# Side-chain replacements in a minibinder against a Paenibacillus antitoxin

The starting design was an 80-residue helical minibinder directed at an MbcA/ParS/Xre antitoxin family protein from Paenibacillus. All structures and binding outcomes here were computed, so experiments might show something different.

Target: MSDIYDIYGEKYNKDSWQKFVDIHQELYDPIDPLLKTKMSQTTIPKDIQIVLLAKLGEYTFQWIERTIPALDHQTPLSYLQTEQGTNALRAAIMRMPN

Starting design: SMSKREILELIFEKKNALWLSLHSGDDEGVEEYRRETVDLIENNLNEDARKEWYELIEEGLFLTSEELRARAKAIIDKYA

Structure prediction before any mutation:
């Protein structure tokens, strides 16, 4: 596990993440239903789907497979392989600048 | 000419763009904004200010927007 992965895992806070999801729900609600349908066909957890479509829109579908420098040049999909990695990804998404 | 505060605020803006590029995987943005940030830091700041900005750049991937803003404001107020 990379140091970056471990740092994000340590910073993950369930209550903070839920508040972050709630904030993004309003941005998610009017999004094109075709994008929501496409996202529902992925294995990405629903709470993460909400935030990613709100922040990245259609770019989400490239982003999840792309090597991301902020994730120590790993893919978001690789983080999603475990519960611990999924929580680390949640923490990293919260640190994506607006 | 820009004031010292204006230069420090511009550095924060370029760092914010750099962090966004790092998180989104925008490789062109990473290269562009890193160069711009380093150039501003090296051309305008003394050694102590450079050290603090470089430390914030390294740590900033792990800070929320609120934490980043507070840390950057502290540096800007200190060296402006």
């Amino acid at each position: 596990m990379s140091d970056i992965y471990d740092i994000y895992g340590e910073k993950y806070n369930k209550d903070s993440w839920q508040k972050f999801v709630d904030i993004h729900q309003e941005l998610y609600d009017p999004i094109d239903p075709l994008l929501k349908t496409k996202m529902s066909q992925t294995t990405i957890p629903k709470d993460i789907q909400i935030v990613l479509l709100a922040k990245l829109g259609e770019y989400t579908f490239q982003w999840i497979e792309r090597t991301i420098p902020a994730l120590d040049h790993q893919t978001p999909l690789s983080y999603l392989q475990t519960e611990q990695g999924t929580n680390a990804l949640r923490a990293a998404i919260m640190r994506m600048p607006n | 000419s820009m004031s010292k505060r204006e230069i420090l605020e511009l550095i924060f803006e370029k760092k914010n763009a750099l962090w966004l590029s790092l998180h989104s995987g925008d490789d062109e943005g990473v290269e562009e904004y890193r160069r711009e940030t380093v150039d501003l830091i090296e051309n305008n700041l003394n050694e102590d200010a450079r050290k603090e900005w470089y430390e914030l750049i390294e740590e900033g991937l792990f800070l929320t927007s609120e934490e980043l803003r507070a840390r950057a404001k502290a540096i800007i107020d200190k060296y402006a």

The binder sat on the target mainly through its first and third helices. On helix 1, W19 and L20 rested against target P97, while L22 lay on target P69 and shared a backbone hydrogen bond with A70. Binder H23 reached in among target A70, R95, M96 and P97, hydrogen bonding to the R95 backbone. The main chain of binder H23, S24 and G25 bonded to target W63, Y59 and R66, respectively.

On helix 3, L61 touched target A70, and F62 lay against target I4, I7, Y8 and K11. Their backbones bonded to target Y8 and R95, respectively. Each replacement was made in the best design so far, called the template, and compared with it.

## Design 1: F62I

Following F62I, the binder was predicted to bind about as strongly as before. Isoleucine lost the ring's contacts with target I4 and Y8 but kept I7, K11 and the backbone bond to R95. This helical patch apparently did not require an aromatic partner. The template kept F62.

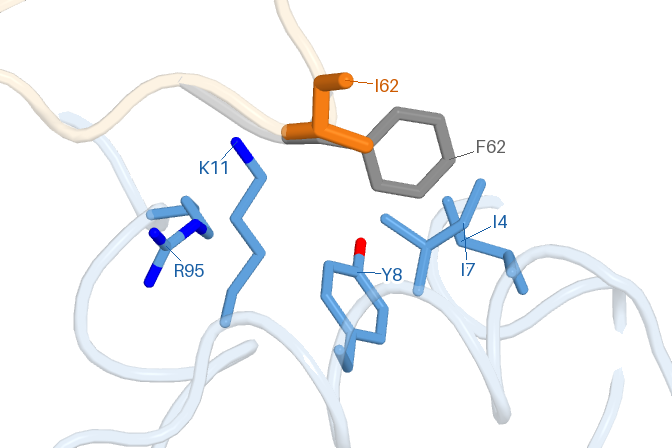
F62I beside target I4, I7, Y8, K11 and R95, with the old side chain gray, the new one orange and target residues blue. In every panel, a dashed line is a polar contact in that particular model; the text goes by what most predictions agree on, which may be fewer bonds.

## Design 2: H23N

In terms of predicted binding, H23N was a large step backward from the template. The variant could not be placed reliably on the target, leaving no new contacts to interpret. Asparagine can mimic some of histidine's hydrogen bonding, but it may have been too small to fill the space between target A70 and R95 through P97. H23 stayed.

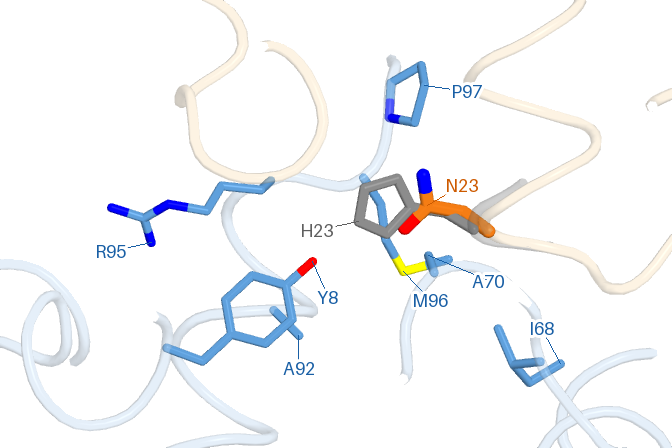
H23N among target residues including A70, R95, M96 and P97.

## Design 3: F62V

Computed affinity after F62V was roughly maintained. Valine still reached target I4, I7 and K11 and preserved the backbone bond to R95, giving up the contact with Y8. As with isoleucine, a smaller hydrophobic group seemed sufficient, and the template was unchanged.

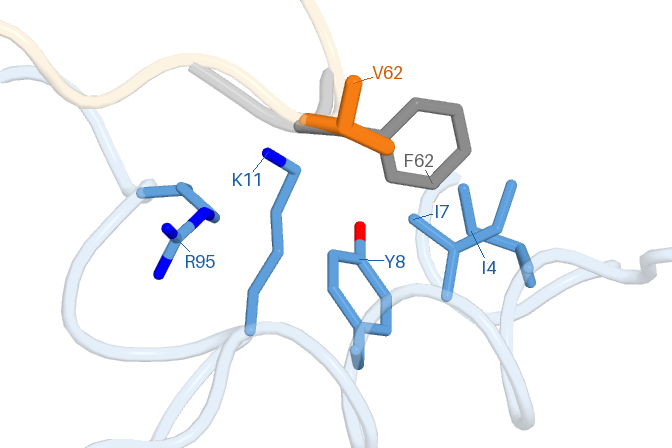
F62V with target I4, I7, Y8, K11 and R95.

## Design 4: H23I

Against the template, H23I ranked lower for predicted binding and was dropped. Isoleucine retained the backbone bond to target W63 and touched A70 and M96, but no longer met R95 or P97. Having no polar atoms, its side chain also could not bond to the R95 backbone, which probably contributed to the decline.

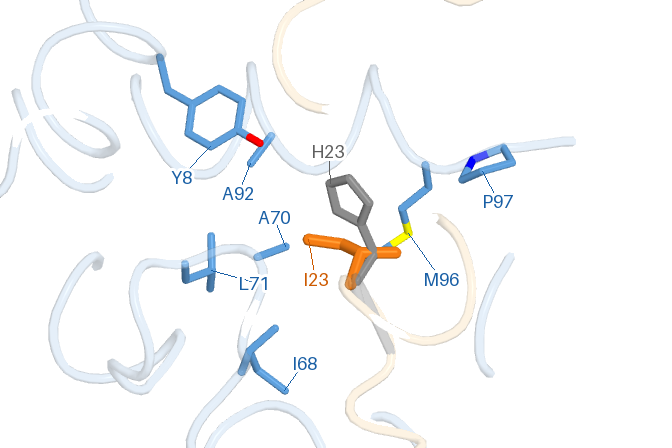
H23I surrounded by target residues including A70, A92, M96 and P97.

## Design 5: S24L

With S24L, the modelled interaction was favored. Serine, at the end of helix 1, had offered only a backbone bond to target Y59; leucine kept it and also laid its side chain against the tyrosine. Greater hydrophobicity or leucine's preference for helices may have helped. S24L entered the template.

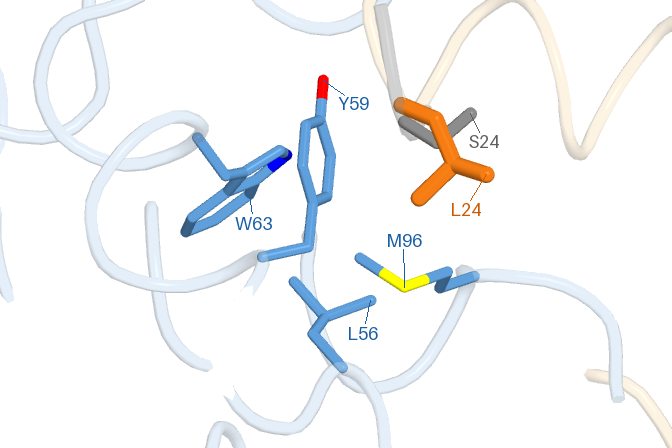
S24L near target L56, Y59, W63 and M96.

## Design 6: D26N

For D26N, the predicted verdict on binding was neutral. In the loop after helix 1, neither aspartate nor asparagine made a lasting contact with the target, so the charge appeared to matter little. Elsewhere, binder F62 lost touch with target K11 at no evident cost. D26 was retained.

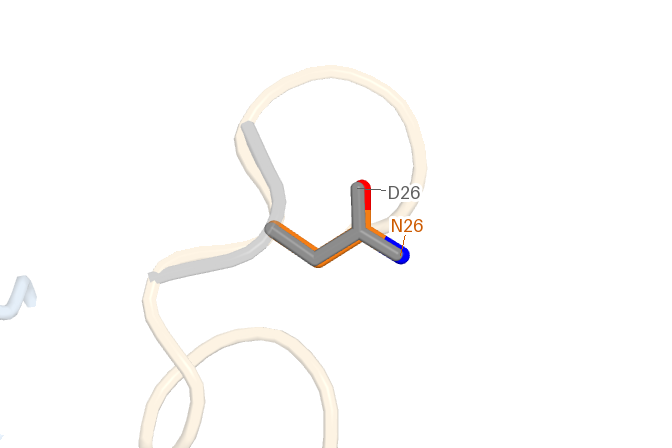
D26N, with no target residue close enough to be drawn.

## Design 7: G25Q

Following G25Q, the binder was expected to bind far more weakly. The loop's backbone bond to target R66 disappeared, glutamine only grazed R66 through P69, and binder L24 stopped packing against target Y59. Glycine can adopt backbone angles that strain other residues, and this turn may have depended on them. The template kept G25.

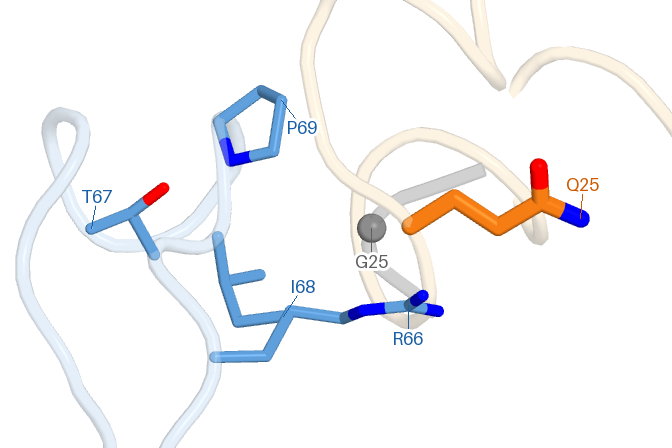
G25Q alongside target R66, T67, I68 and P69.

## Design 8: G25Y

G25Y was a step backward in predicted binding and was set aside. Tyrosine leaned on target Y59, and binder D27 gained a hydrogen bond to target H73, but the backbone bond to target R66 was again missing. The new contacts may have softened the loss without making up for the geometry glycine allowed.

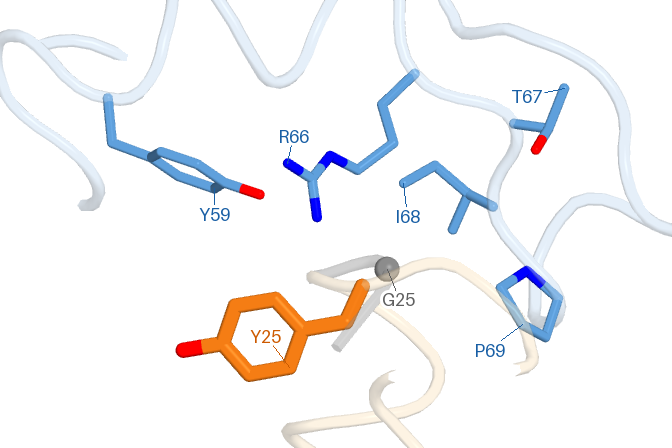
G25Y with target Y59 and R66 through P69.

## Design 9: H23L

Computed affinity fell sharply after H23L. Like isoleucine, leucine held on to target W63, A70 and M96 while losing P97 and both the packing and the hydrogen bond with R95. Binder L24 picked up target L56, but binder F62 lost target K11 and its own backbone bond to R95. That disturbance of helix 3 might explain the larger penalty. Histidine remained.

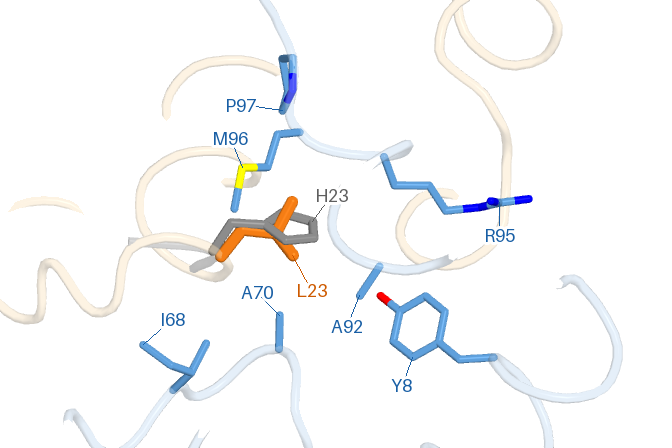
H23L amid target residues including A70, R95, M96 and P97.

## Design 10: L24V

Compared with the template, L24V ranked about equally for predicted binding. Valine kept the backbone bond to target Y59 without packing against it. That packing was therefore unlikely to be the whole reason for leucine's advantage over serine, and since valine is a poorer helix former, hydrophobic character seemed the better common explanation. L24 was kept.

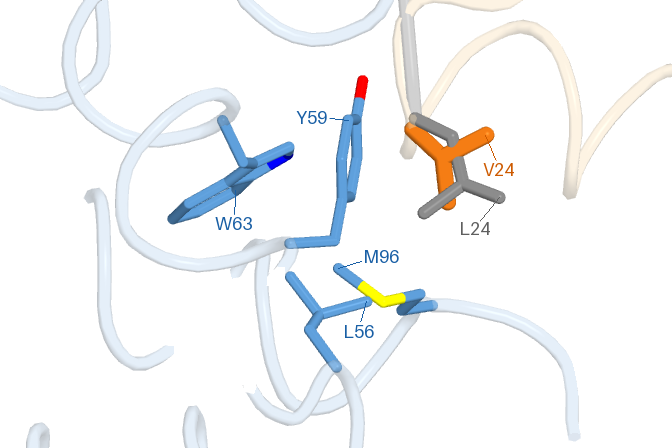
L24V near target L56, Y59, W63 and M96.

## Design 11: L22G

With L22G, the modelled interaction was disfavored. The backbone bond to target A70 survived, but packing on P69 went with the side chain. Binder V30 now met target P69 and binder L61 met target I4, while binder F62 lost target K11. These shifts apparently did not compensate, and glycine may also have loosened helix 1. L22 stayed.

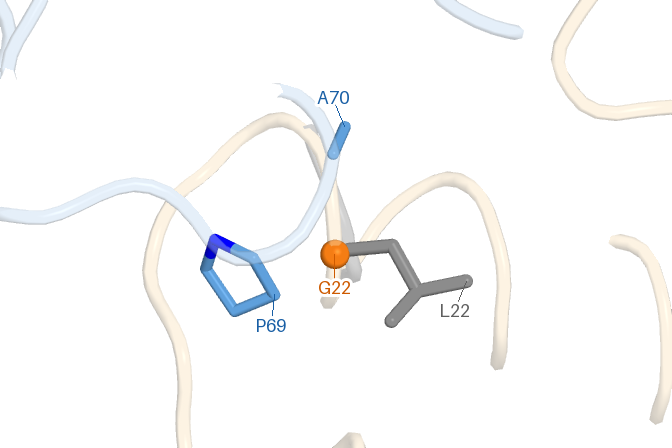
L22G beside target P69 and A70.

## Design 12: T64E

The computed verdict on T64E was neutral. Threonine, in the loop after helix 3, already rested against target R95, and glutamate added a salt bridge to that contact. Such pairs often gain little because both charges must shed water, which may have applied here. The template kept T64.

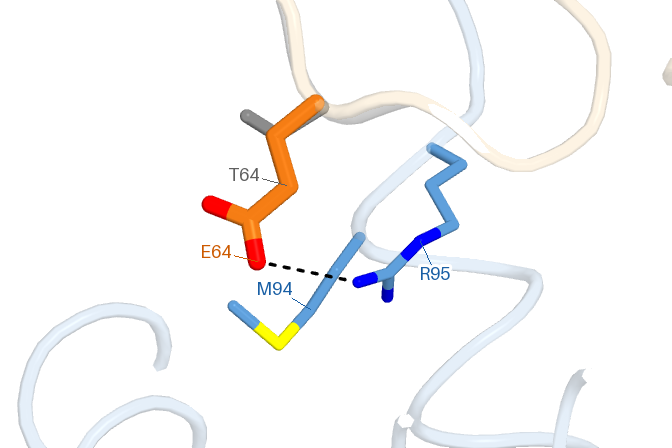
T64E next to target M94 and R95.

## Design 13: L61W

Following L61W, the binder was predicted to bind more weakly. Tryptophan still touched target A70, but the backbone bond to Y8 was lost, as was the contact between binder F62 and target K11. The bulky indole may have nudged the end of helix 3 out of position. The replacement was not carried forward.

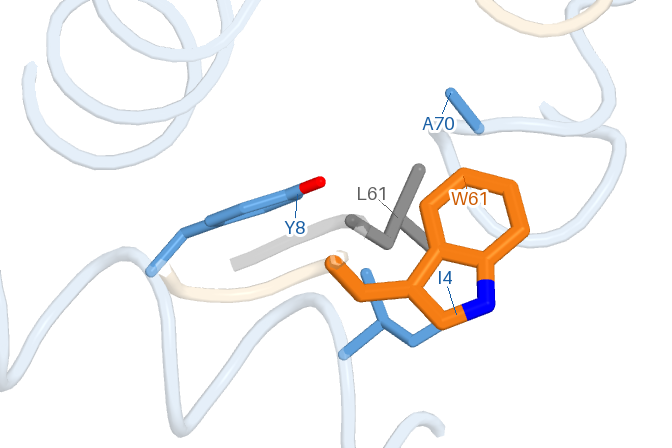
L61W with target I4, Y8 and A70.

## Design 14: W19L

In predicted binding, W19L was a large improvement. Both side chains lay against target P97, so the contacts did not explain the difference. Leucine may simply have fitted beside the proline with less strain, or better stabilized helix 1. W19L joined S24L in the template.

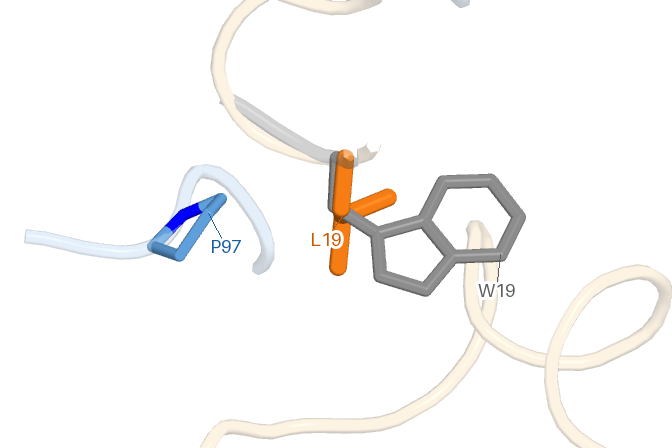
W19L beside target P97.

## Design 15: L22W

Expected affinity after L22W stayed near the template's. Tryptophan preserved both the packing against target P69 and the backbone bond to A70. Taken with the glycine result, this suggested that the proline needed a hydrophobic neighbor but gained nothing from extra bulk. Leucine was retained.

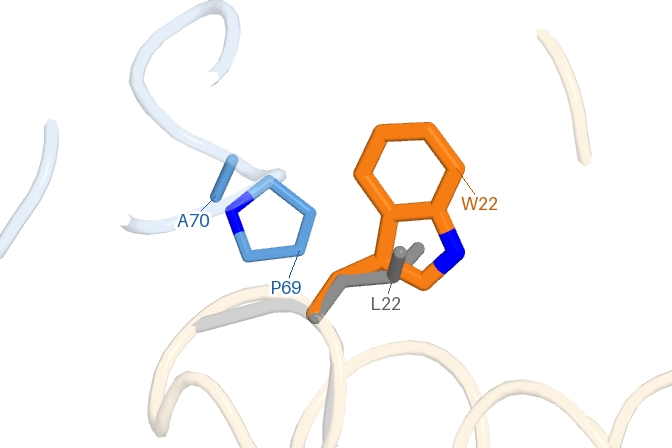
L22W next to target P69 and A70.

## Design 16: H23S

Set against the template, H23S ranked lower for predicted binding. Serine kept the backbone bond to target W63 but packed only against M96. Its hydroxyl did not reproduce the bond to the R95 backbone, suggesting that polarity was insufficient without histidine's reach and shape. H23 stayed in place.

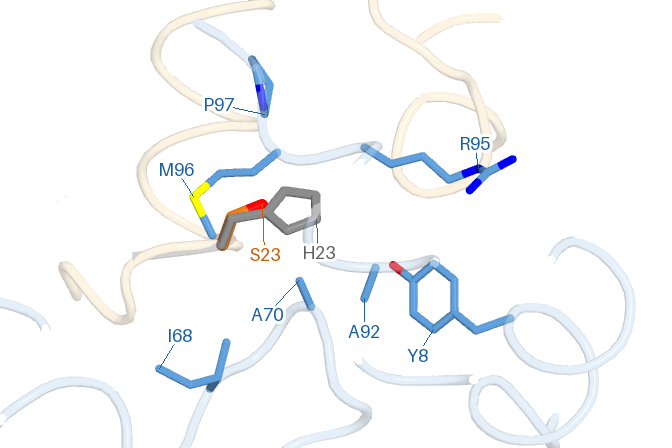
H23S among target residues including A70, R95, M96 and P97.

## Design 17: T64I

With T64I, the modelled interaction was essentially unaffected. In this template threonine only brushed target R95, whereas isoleucine settled against it. Added packing on that arginine thus seemed to offer as little as the salt bridge had, and T64 remained.

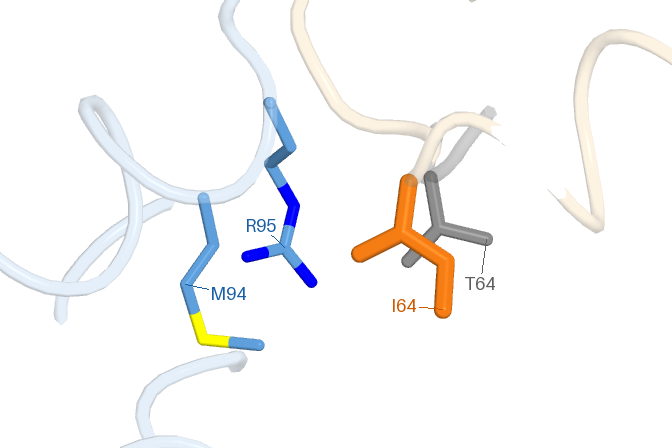
T64I alongside target M94 and R95.

## Design 18: L24P

For L24P, the predicted verdict was strongly unfavorable, and the template kept leucine. No dependable binding arrangement emerged to compare with leucine's packing and backbone bond at target Y59. Proline lacks an amide hydrogen and restricts the main chain, so it probably distorted the end of helix 1, where the backbone itself engaged the target.

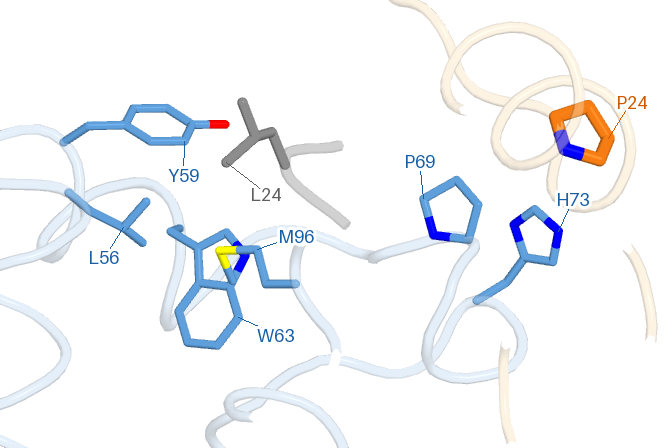
L24P laid onto the earlier design's pose, with target L56, Y59, W63, P69, H73 and M96.

## Design 19: S65P

Following S65P, the binder was predicted to bind more strongly. Serine had only skimmed target P97, and proline made similarly faint contact along M94 through N98, so the interface gave no clear explanation. This position began helix 4, where proline is often comfortable and may have steadied the backbone. S65P was carried forward.

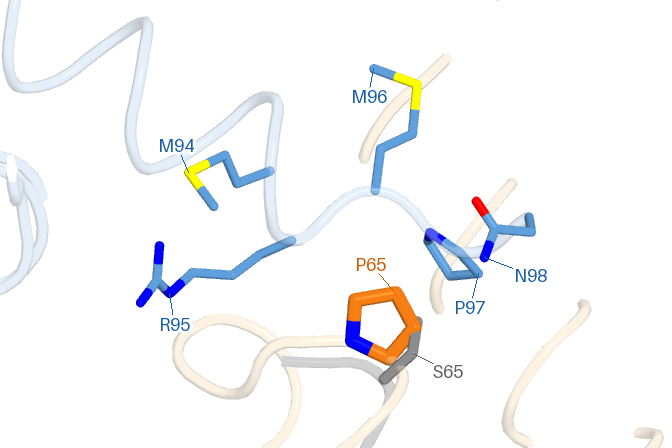
S65P beside target M94 through N98.

## The final design

The best design combined W19L, S24L and S65P and ranked far above the start for predicted binding. Its confidently modelled interface preserved the starting hydrogen bonds.

Final sequence: SMSKREILELIFEKKNALLLSLHLGDDEGVEEYRRETVDLIENNLNEDARKEWYELIEEGLFLTPEELRARAKAIIDKYA

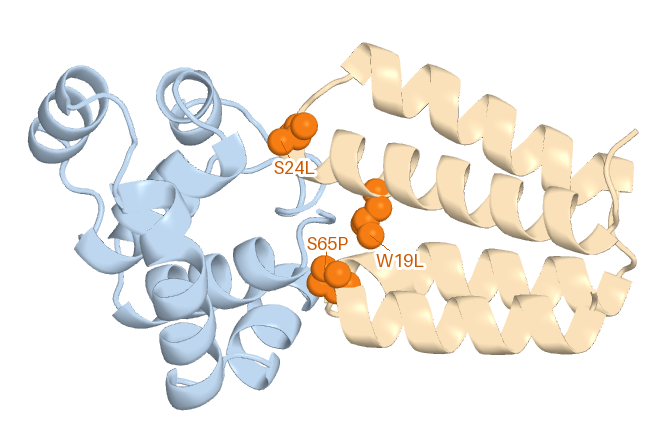
The whole final complex, with the target pale blue, the binder pale orange and side chains that differ from the start as orange spheres.

## What this target wants from a binder

The predictions favored an interface centered on the end of binder helix 1. Histidine at 23 fitted between target A70 and R95 through P97 while bonding to the R95 backbone, and every alternative tried, polar or hydrophobic, fared worse. Around it, they favored hydrophobic side chains: leucine over tryptophan at 19 against target P97, leucine or tryptophan at 22 against target P69, and leucine or valine at 24 near target Y59. Binder L20 also met target P97 but was never varied. Glycine was preferred at 25, where it preserved the backbone bond to target R66.

On binder helix 3, the predictions favored leucine over tryptophan at 61 and accepted phenylalanine, isoleucine or valine at 62. Removing the charge at binder position 26, or adding charge or packing at 64, made little difference. Proline was favored at 65, at the start of a helix, and strongly disfavored at 24, at the end of one. The other changes to avoid were replacing H23, stripping the side chain from 22 and adding one at 25.